# A minibinder for a DUF2384 domain-containing protein

Our target is a DUF2384 domain-containing protein.

Target sequence: MARSRQATENVRRALERDHGLLTEAEADALLGDQPRAGLVGVLRDGELRYPGFQCAGAGILSVMAPLLELARANGWDDSNVALWLFSPITSFGGSDRPMDHLDDAKALLAVAKDSFEAEW

Starting binder: GVDLEKILKILKKYKKKMKEYLKKYPEFKDDFDYILLQNISPEIKEYNLTKEQKKELKKRLLS

The two are predicted to dock like this:
Amino acid sequence: MARSRQATENVRRALERDHGLLTEAEADALLGDQPRAGLVGVLRDGELRYPGFQCAGAGILSVMAPLLELARANGWDDSNVALWLFSPITSFGGSDRPMDHLDDAKALLAVAKDSFEAEW
Amino acid sequence: GVDLEKILKILKKYKKKMKEYLKKYPEFKDDFDYILLQNISPEIKEYNLTKEQKKELKKRLLS
């Protein structure tokens, strides 16, 4: 499998443009007592930032914690998850992204399991 | 057995859709193959292919 380092930088740029990035302080305010491990983080100039797609109102989308738990159990880092969320996937017809289905936790987590556990 | 030509036709259709999507994000042009393979894996899982068949399919899809 090709390395994801260049994709990491590219997905951070795209997420910043499309959704903005929260600072650590802004993310902490939304998390309350929840761990930061429940958010996808990306590096910007060596500092963690948190793309805005995972936020709804005053909180964090509830699907994010189980999604990231599943990803980490399978050795996927945050950048790989971010790229996966951002890119069209066959399971949703090839035009929709996993990111477009964050309000359907059951469907998203099923597709995530098939994706994160697959081997080429 | 498994009809690799039929599978390849289906996957090339998704490859075309992904190319159209990534036109909005030209910064991903060097990551296209990685993204493609990562995001068709649920489809590949359904076909229950051998390692040799996966290798052949990957070669023809990315050529």

Every structure and outcome we look at is a computed prediction, and none comes from an experiment.

## Helix 1 and the target's glycine loop

We begin with Y14W, in the binder's first helix, which is computed to be neutral. Tyrosine lies against the target's Thr90, Gly93 and Gly94, and tryptophan covers the same residues. The larger ring finds no new partner, and the starting design remains our reference, the best design so far.

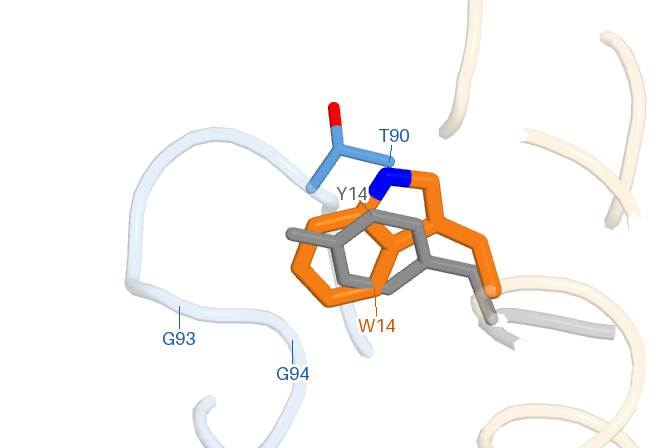
Y14W beside target Thr90, Gly93 and Gly94, with the old side chain in gray, the new one in orange and target residues in blue. Only one of the repeated predictions is pictured each time, with dashes for its possible hydrogen bonds; the discussion ignores those that don't recur across predictions.

One turn along the helix, M18V also comes out neutral. Methionine only grazes the target's Pro88, and the shorter valine has no lasting contact with the target, so there is apparently little to lose.

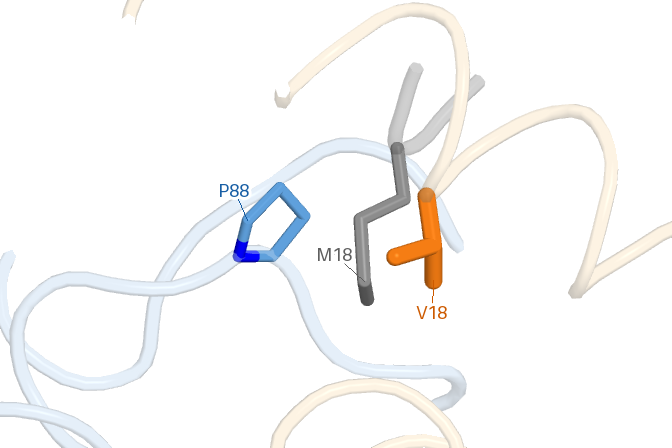
M18V next to target Pro88.

What about K17Y? The computed result is again no change. Lysine hydrogen-bonds to the backbone of target Gly93 and rests on Gly94. Tyrosine gives up that bond and spreads over Thr90, Gly94 and Ser95, while some packing elsewhere is rearranged. The gains and losses may simply cancel.

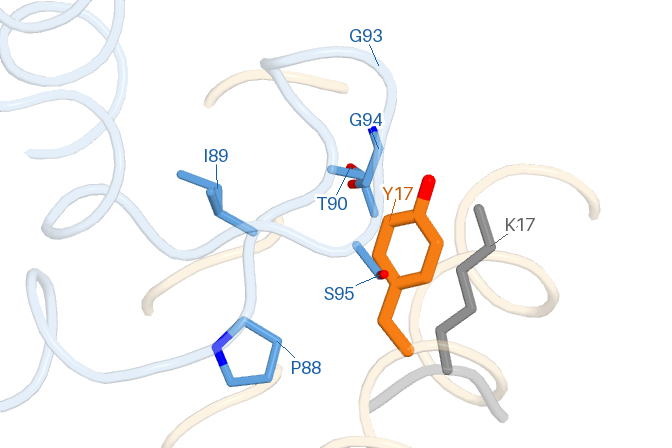
K17Y with target Pro88, Ile89, Thr90 and Gly93 through Ser95.

## Around the edges of the interface

E43R, in the binder loop after helix 2, is computed to be neutral. Glutamate touches the target's Thr90, whereas arginine finds no steady partner. The binder shifts its pose, gaining a hydrogen bond from its Tyr14 to target Thr90 and losing the one from its Lys17 to target Gly93.

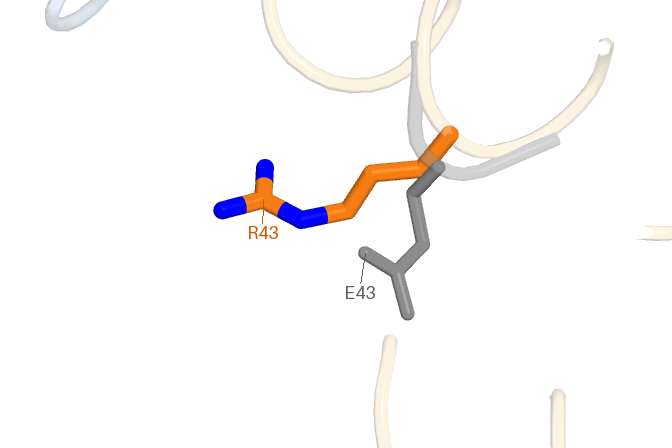
E43R, with the old binder laid onto the new pose and no target residue near enough to draw.

Next we pair mutations in helices 1 and 3, K17Q+K58M, and the prediction stays level with the reference. Glutamine preserves lysine's contacts with target Gly93 and Gly94 and adds a hydrogen bond to Ser95. Methionine leans on target Trp120, as the lysine it replaces does. Notice that an added hydrogen bond need not make a better design.

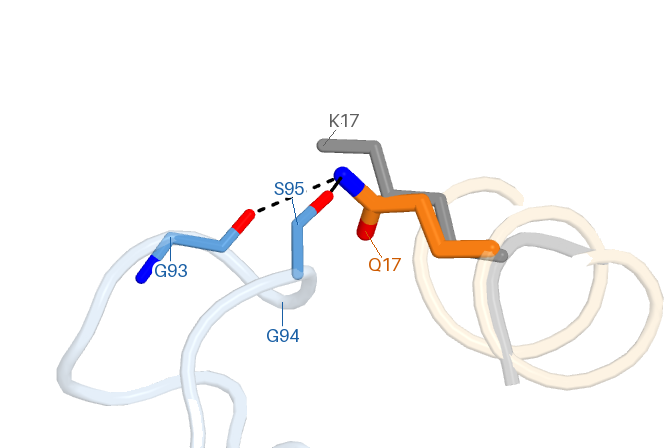
K17Q alongside target Gly93, Gly94 and Ser95.

In helix 2, D30F makes no computed difference. Aspartate has no stable contact with the target, and phenylalanine merely brushes its Arg3. A large hydrophobic group generally pays off when it can be buried, and this position seems to offer little chance of that.

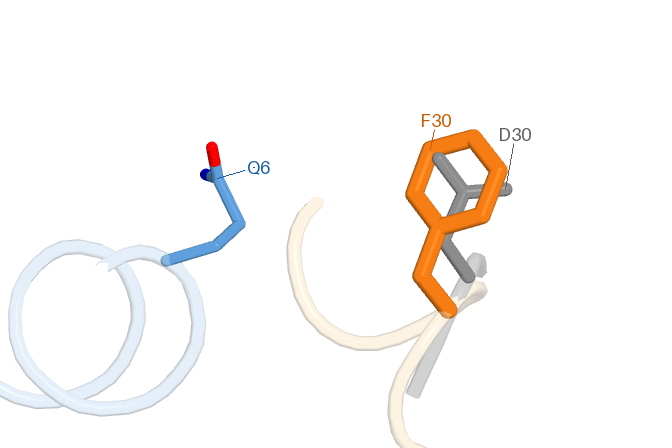
D30F near target Gln6.

Back in helix 1, the charge reversal K17E is computed to be neutral too. Glutamate loses the bond to the target's Gly93 backbone and hardly reaches Gly94. Since lysine, tyrosine and glutamate fare alike here, as does glutamine in its pair, we can infer that neither the charge nor that bond matters much.

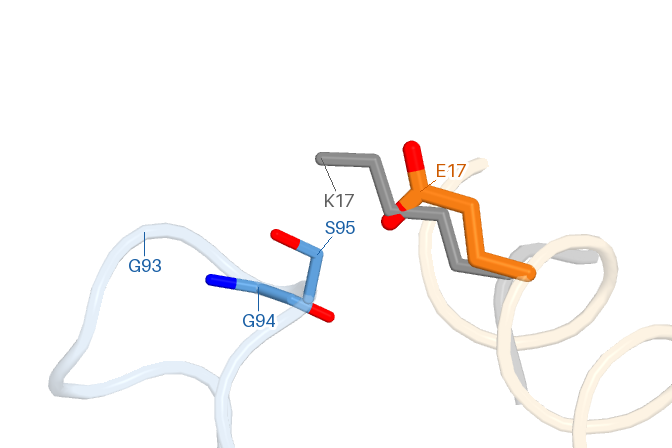
K17E facing target Gly93, Gly94 and Ser95.

With I44M, in the loop after helix 2, the outcome is likewise neutral. Isoleucine and methionine both sit against the target's Trp120, so one hydrophobic side chain appears to stand in for the other. Our reference is still the starting sequence.

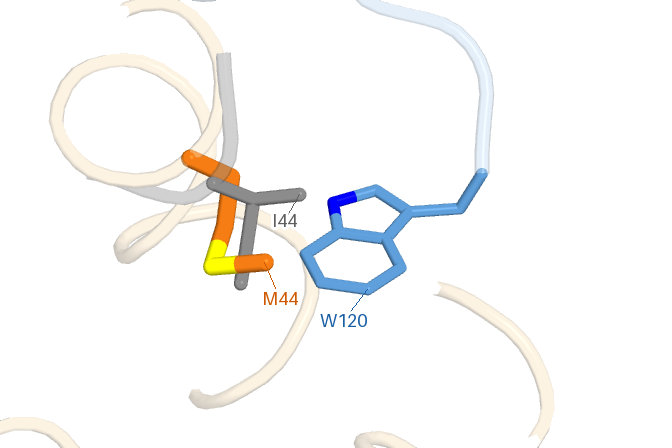
I44M against target Trp120.

## The binder's first loop and the target's N-terminal helix

Y25K+D31I changes the first loop and the nearby part of helix 2, and is computed to be unfavorable. In the reference, binder Tyr25 hydrogen-bonds to target Asp18 and lies on Phe86, while binder Asp31 touches target Ala7 and hydrogen-bonds to Asn10. The variant cannot be placed on the target with confidence, so we have no new contacts to read. Losing the aromatic ring or the carboxylate could each be costly, and we cannot separate them.

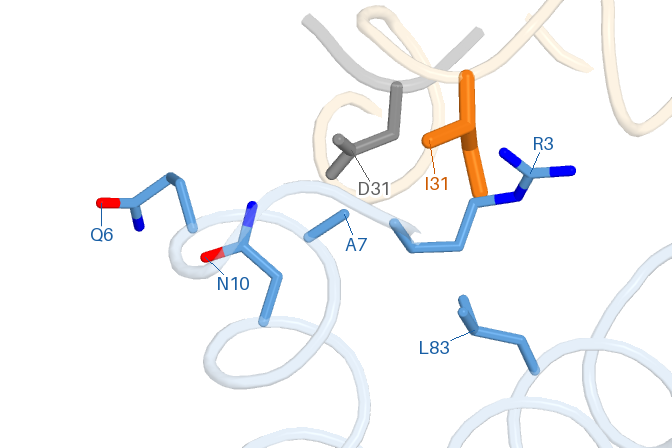
D31I among target Arg3, Gln6, Ala7, Asn10 and Leu83.

In the same loop, E27R also gives an unfavorable prediction. Glutamate forms a salt bridge with target Arg17, and it both touches Asn10 and bonds to it through the binder backbone. With arginine, no reliable pose emerges. A reasonable inference is that a positive charge facing the target's Arg17 turns attraction into repulsion.

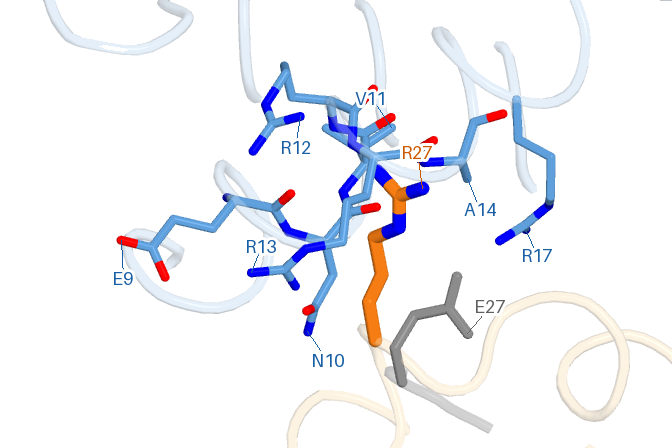
E27R laid onto the earlier design's pose, with target Glu9 through Ala14 and Arg17.

## The end of helix 2 and target Trp120

Now take I40T, just past helix 2. It is computed to be favorable and becomes the reference. Isoleucine packs against the target's Thr90 and Trp120; threonine keeps the Thr90 contact and hydrogen-bonds to Trp120. Nearby, binder Asn39 gains a bond to the backbone of target Trp84, and binder Ser41 to that of target Ser115. A smaller branched residue with a hydroxyl seems to suit a site with so many polar groups within reach.

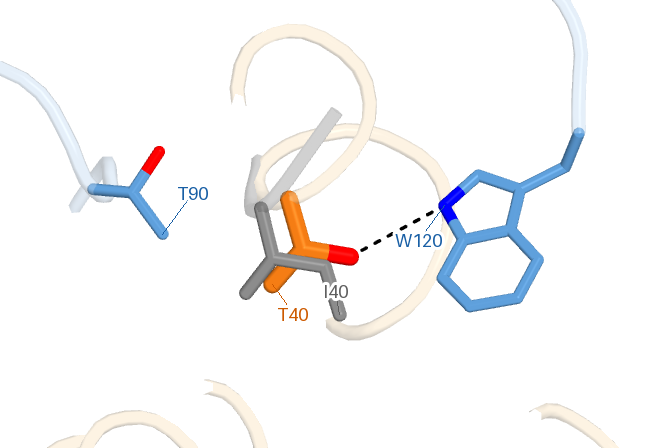
I40T with target Thr90 and Trp120.

On that background, L37I in helix 2 is favorable as well, and we carry both mutations forward. Either side chain rests on target Trp120, with the same hydrogen bond from the binder backbone, so the local contacts do not explain the gain. Farther off, binder Tyr21 and Tyr25 pick up packing on target Arg97 and Arg17, respectively, while the new bond from binder Ser41 disappears.

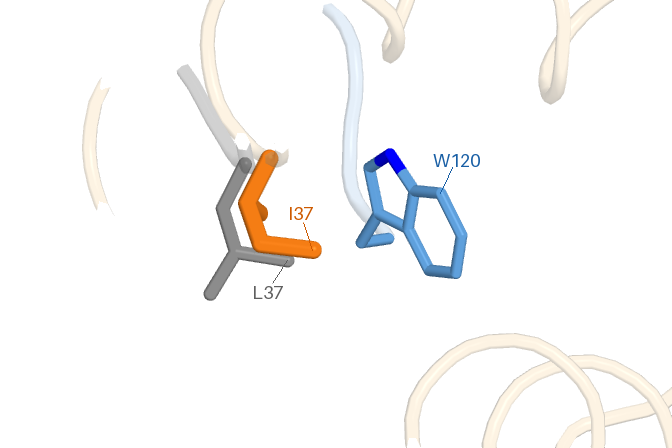
L37I beside target Trp120.

## Across the binding face

Returning to the first loop, P26F is computed to be strongly unfavorable. Proline makes no steady target contact, whereas phenylalanine reaches the target's Asn10, Val11 and Leu83. But its binder neighbor Glu27 loses both the backbone bond to target Asn10 and the salt bridge with Arg17. Proline probably shapes the loop for those interactions, which shows how a residue can matter without touching the target.

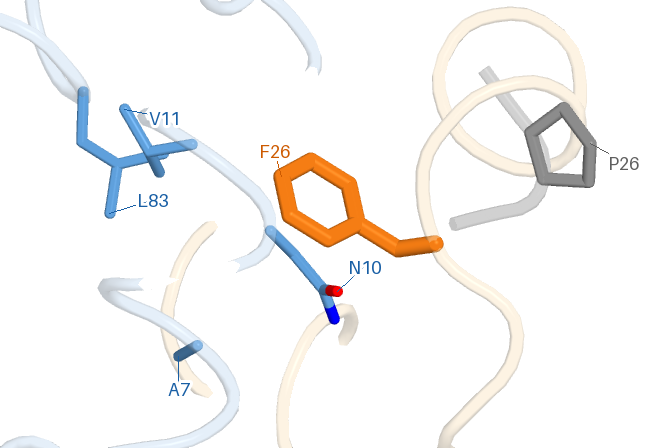
P26F with target Ala7, Asn10, Val11 and Leu83.

For Y14E+I37L, in helices 1 and 2, the computed effect is also very unfavorable. In the current reference, binder Tyr14 bonds to the backbone of target Pro88 and covers Pro88, Ile89, Thr90 and Gly94. Glutamate retains only Thr90. Leucine keeps the contacts with target Trp120 but undoes a mutation we have just seen help. That reversal presumably accounts for some of the loss, and removing the ring may add to it.

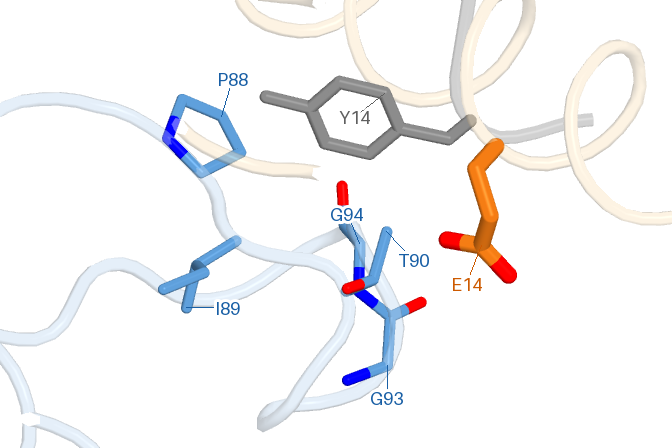
Y14E beside target Pro88, Ile89, Thr90, Gly93 and Gly94.

Q38N+K58I, in helices 2 and 3, comes out strongly unfavorable. Glutamine lies against target Trp76, which the shorter asparagine scarcely reaches. Isoleucine, like lysine, still contacts target Trp120. Because methionine at binder position 58 is tolerated in an earlier pair, we might suspect the lost reach at 38. Still, isoleucine is less at home in a helix than methionine, and neither mutation is tested alone.

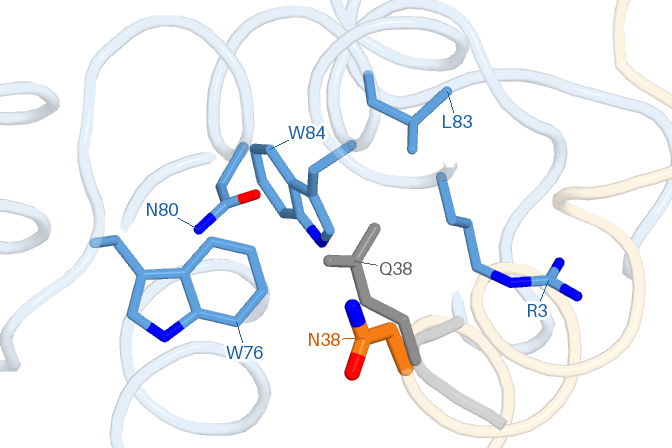
Q38N among target Arg3, Trp76, Asn80, Leu83 and Trp84.

## The binder's second loop and the region around target Thr90

The adjacent loop mutations E43S+I44W are computed to be favorable, and both join the reference. Serine drops glutamate's contact with target Thr90, and tryptophan settles on Ser91, whereas isoleucine lies on Trp120. Helix 1 adjusts too: binder Met18 gains a backbone-to-backbone hydrogen bond with target Gly94, while binder Tyr14 leaves target Pro88. The benefit may come from this broader reseating, and we cannot assign it to either mutation alone.

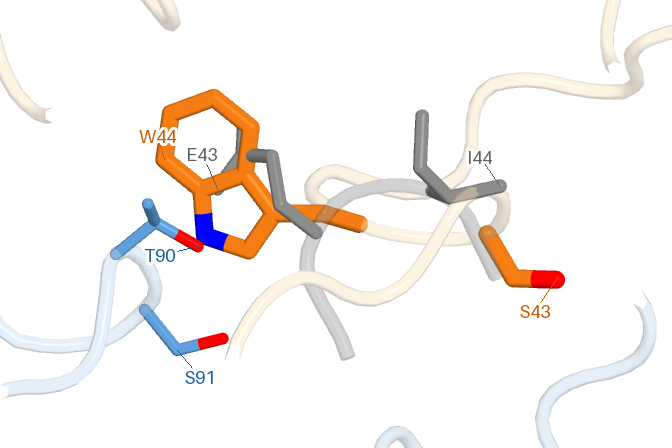
E43S+I44W near target Thr90 and Ser91, with the old binder laid onto the new pose.

What happens with M18L+N39L, in helix 1 and at the end of helix 2? The prediction is strongly unfavorable. Binder Met18 now packs against target Pro88 and Gly94, and the side chain of binder Asn39 hydrogen-bonds to the target backbone at Trp84, Ser87 and Pro88. Leucine is close to asparagine in size but cannot make those bonds. That is a plausible cause, although the variant has no trustworthy pose and the change at 18 may contribute.

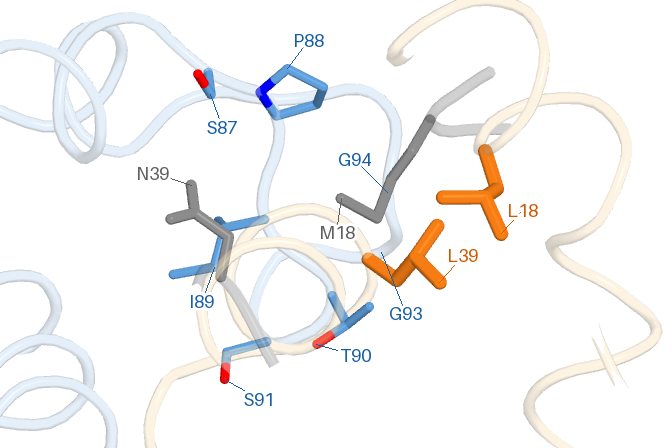
M18L+N39L laid onto the earlier design's pose, with target Ser87 through Ser91, Gly93 and Gly94.

E27D+P42F alters both binder loops and is computed to be unfavorable. Aspartate keeps the backbone bond to target Asn10 but loses the packing there and the salt bridge to Arg17, suggesting that reach matters as well as charge. Proline fits against target Ala118 and Trp120, while phenylalanine only skims Ser91 and Asp114. Either loss could explain the result, and the reference stands.

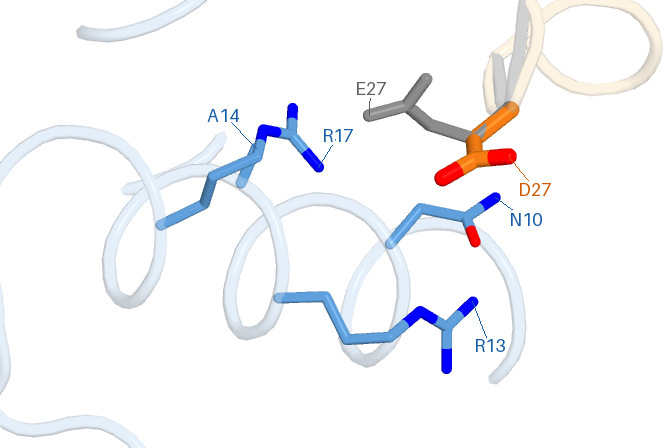
E27D with target Asn10, Arg13, Ala14 and Arg17.

## What this target asks of a binder

The best design carries L37I+I40T+E43S+I44W and is computed to be far more favorable than the start.

Its sequence: GVDLEKILKILKKYKKKMKEYLKKYPEFKDDFDYILIQNTSPSWKEYNLTKEQKKELKKRLLS

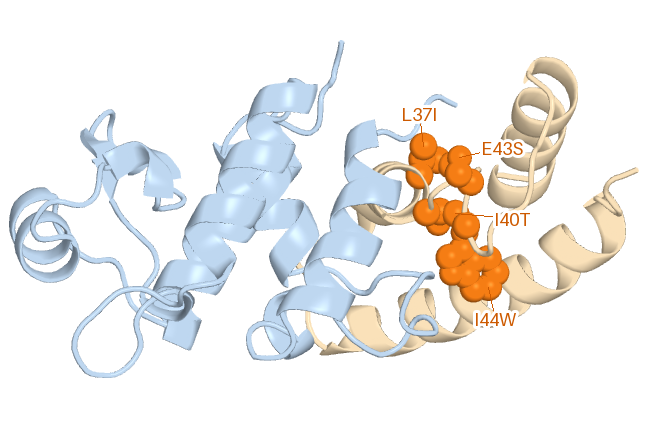
The whole final complex, with the target in pale blue, the binder in pale orange and the side chains that differ from the start as orange spheres.

At the center of the interface, the predictions favor compact polar side chains: binder Asn39 to meet the target's exposed backbone, and binder Thr40 to bond with target Thr90 and Trp120. Around that tryptophan they prefer isoleucine to leucine at binder position 37, with further packing from the binder's Pro42, Leu57 and Lys58. Binder Gln38 has the length to reach target Trp76, and binder Ser43 and Trp44 are favored as a pair.

Toward the target's N-terminal helix, they favor keeping binder Pro26 and Glu27, an acid long enough to reach target Arg17. Binder Asp31 bonds to target Asn10, while the binder's Tyr25, Phe28, Tyr34 and Ile35 cover the hydrophobic patch at target Leu83 and Phe86. On helix 1, an aromatic residue at 14 appears to suit the target's loop, while position 17 accepts varied chemistry.

The predictions argue against a positive charge at binder position 27 or a bulky ring in place of Pro26. Less certainly, because the evidence comes from pairs, they discourage shortening residues 27 or 38, making 31 or 39 hydrophobic, enlarging 42, or trading the rings at 14 and 25 for charges. Above all, they favor preserving the polar contacts and loop shapes that seat the binder over simply adding hydrophobic bulk.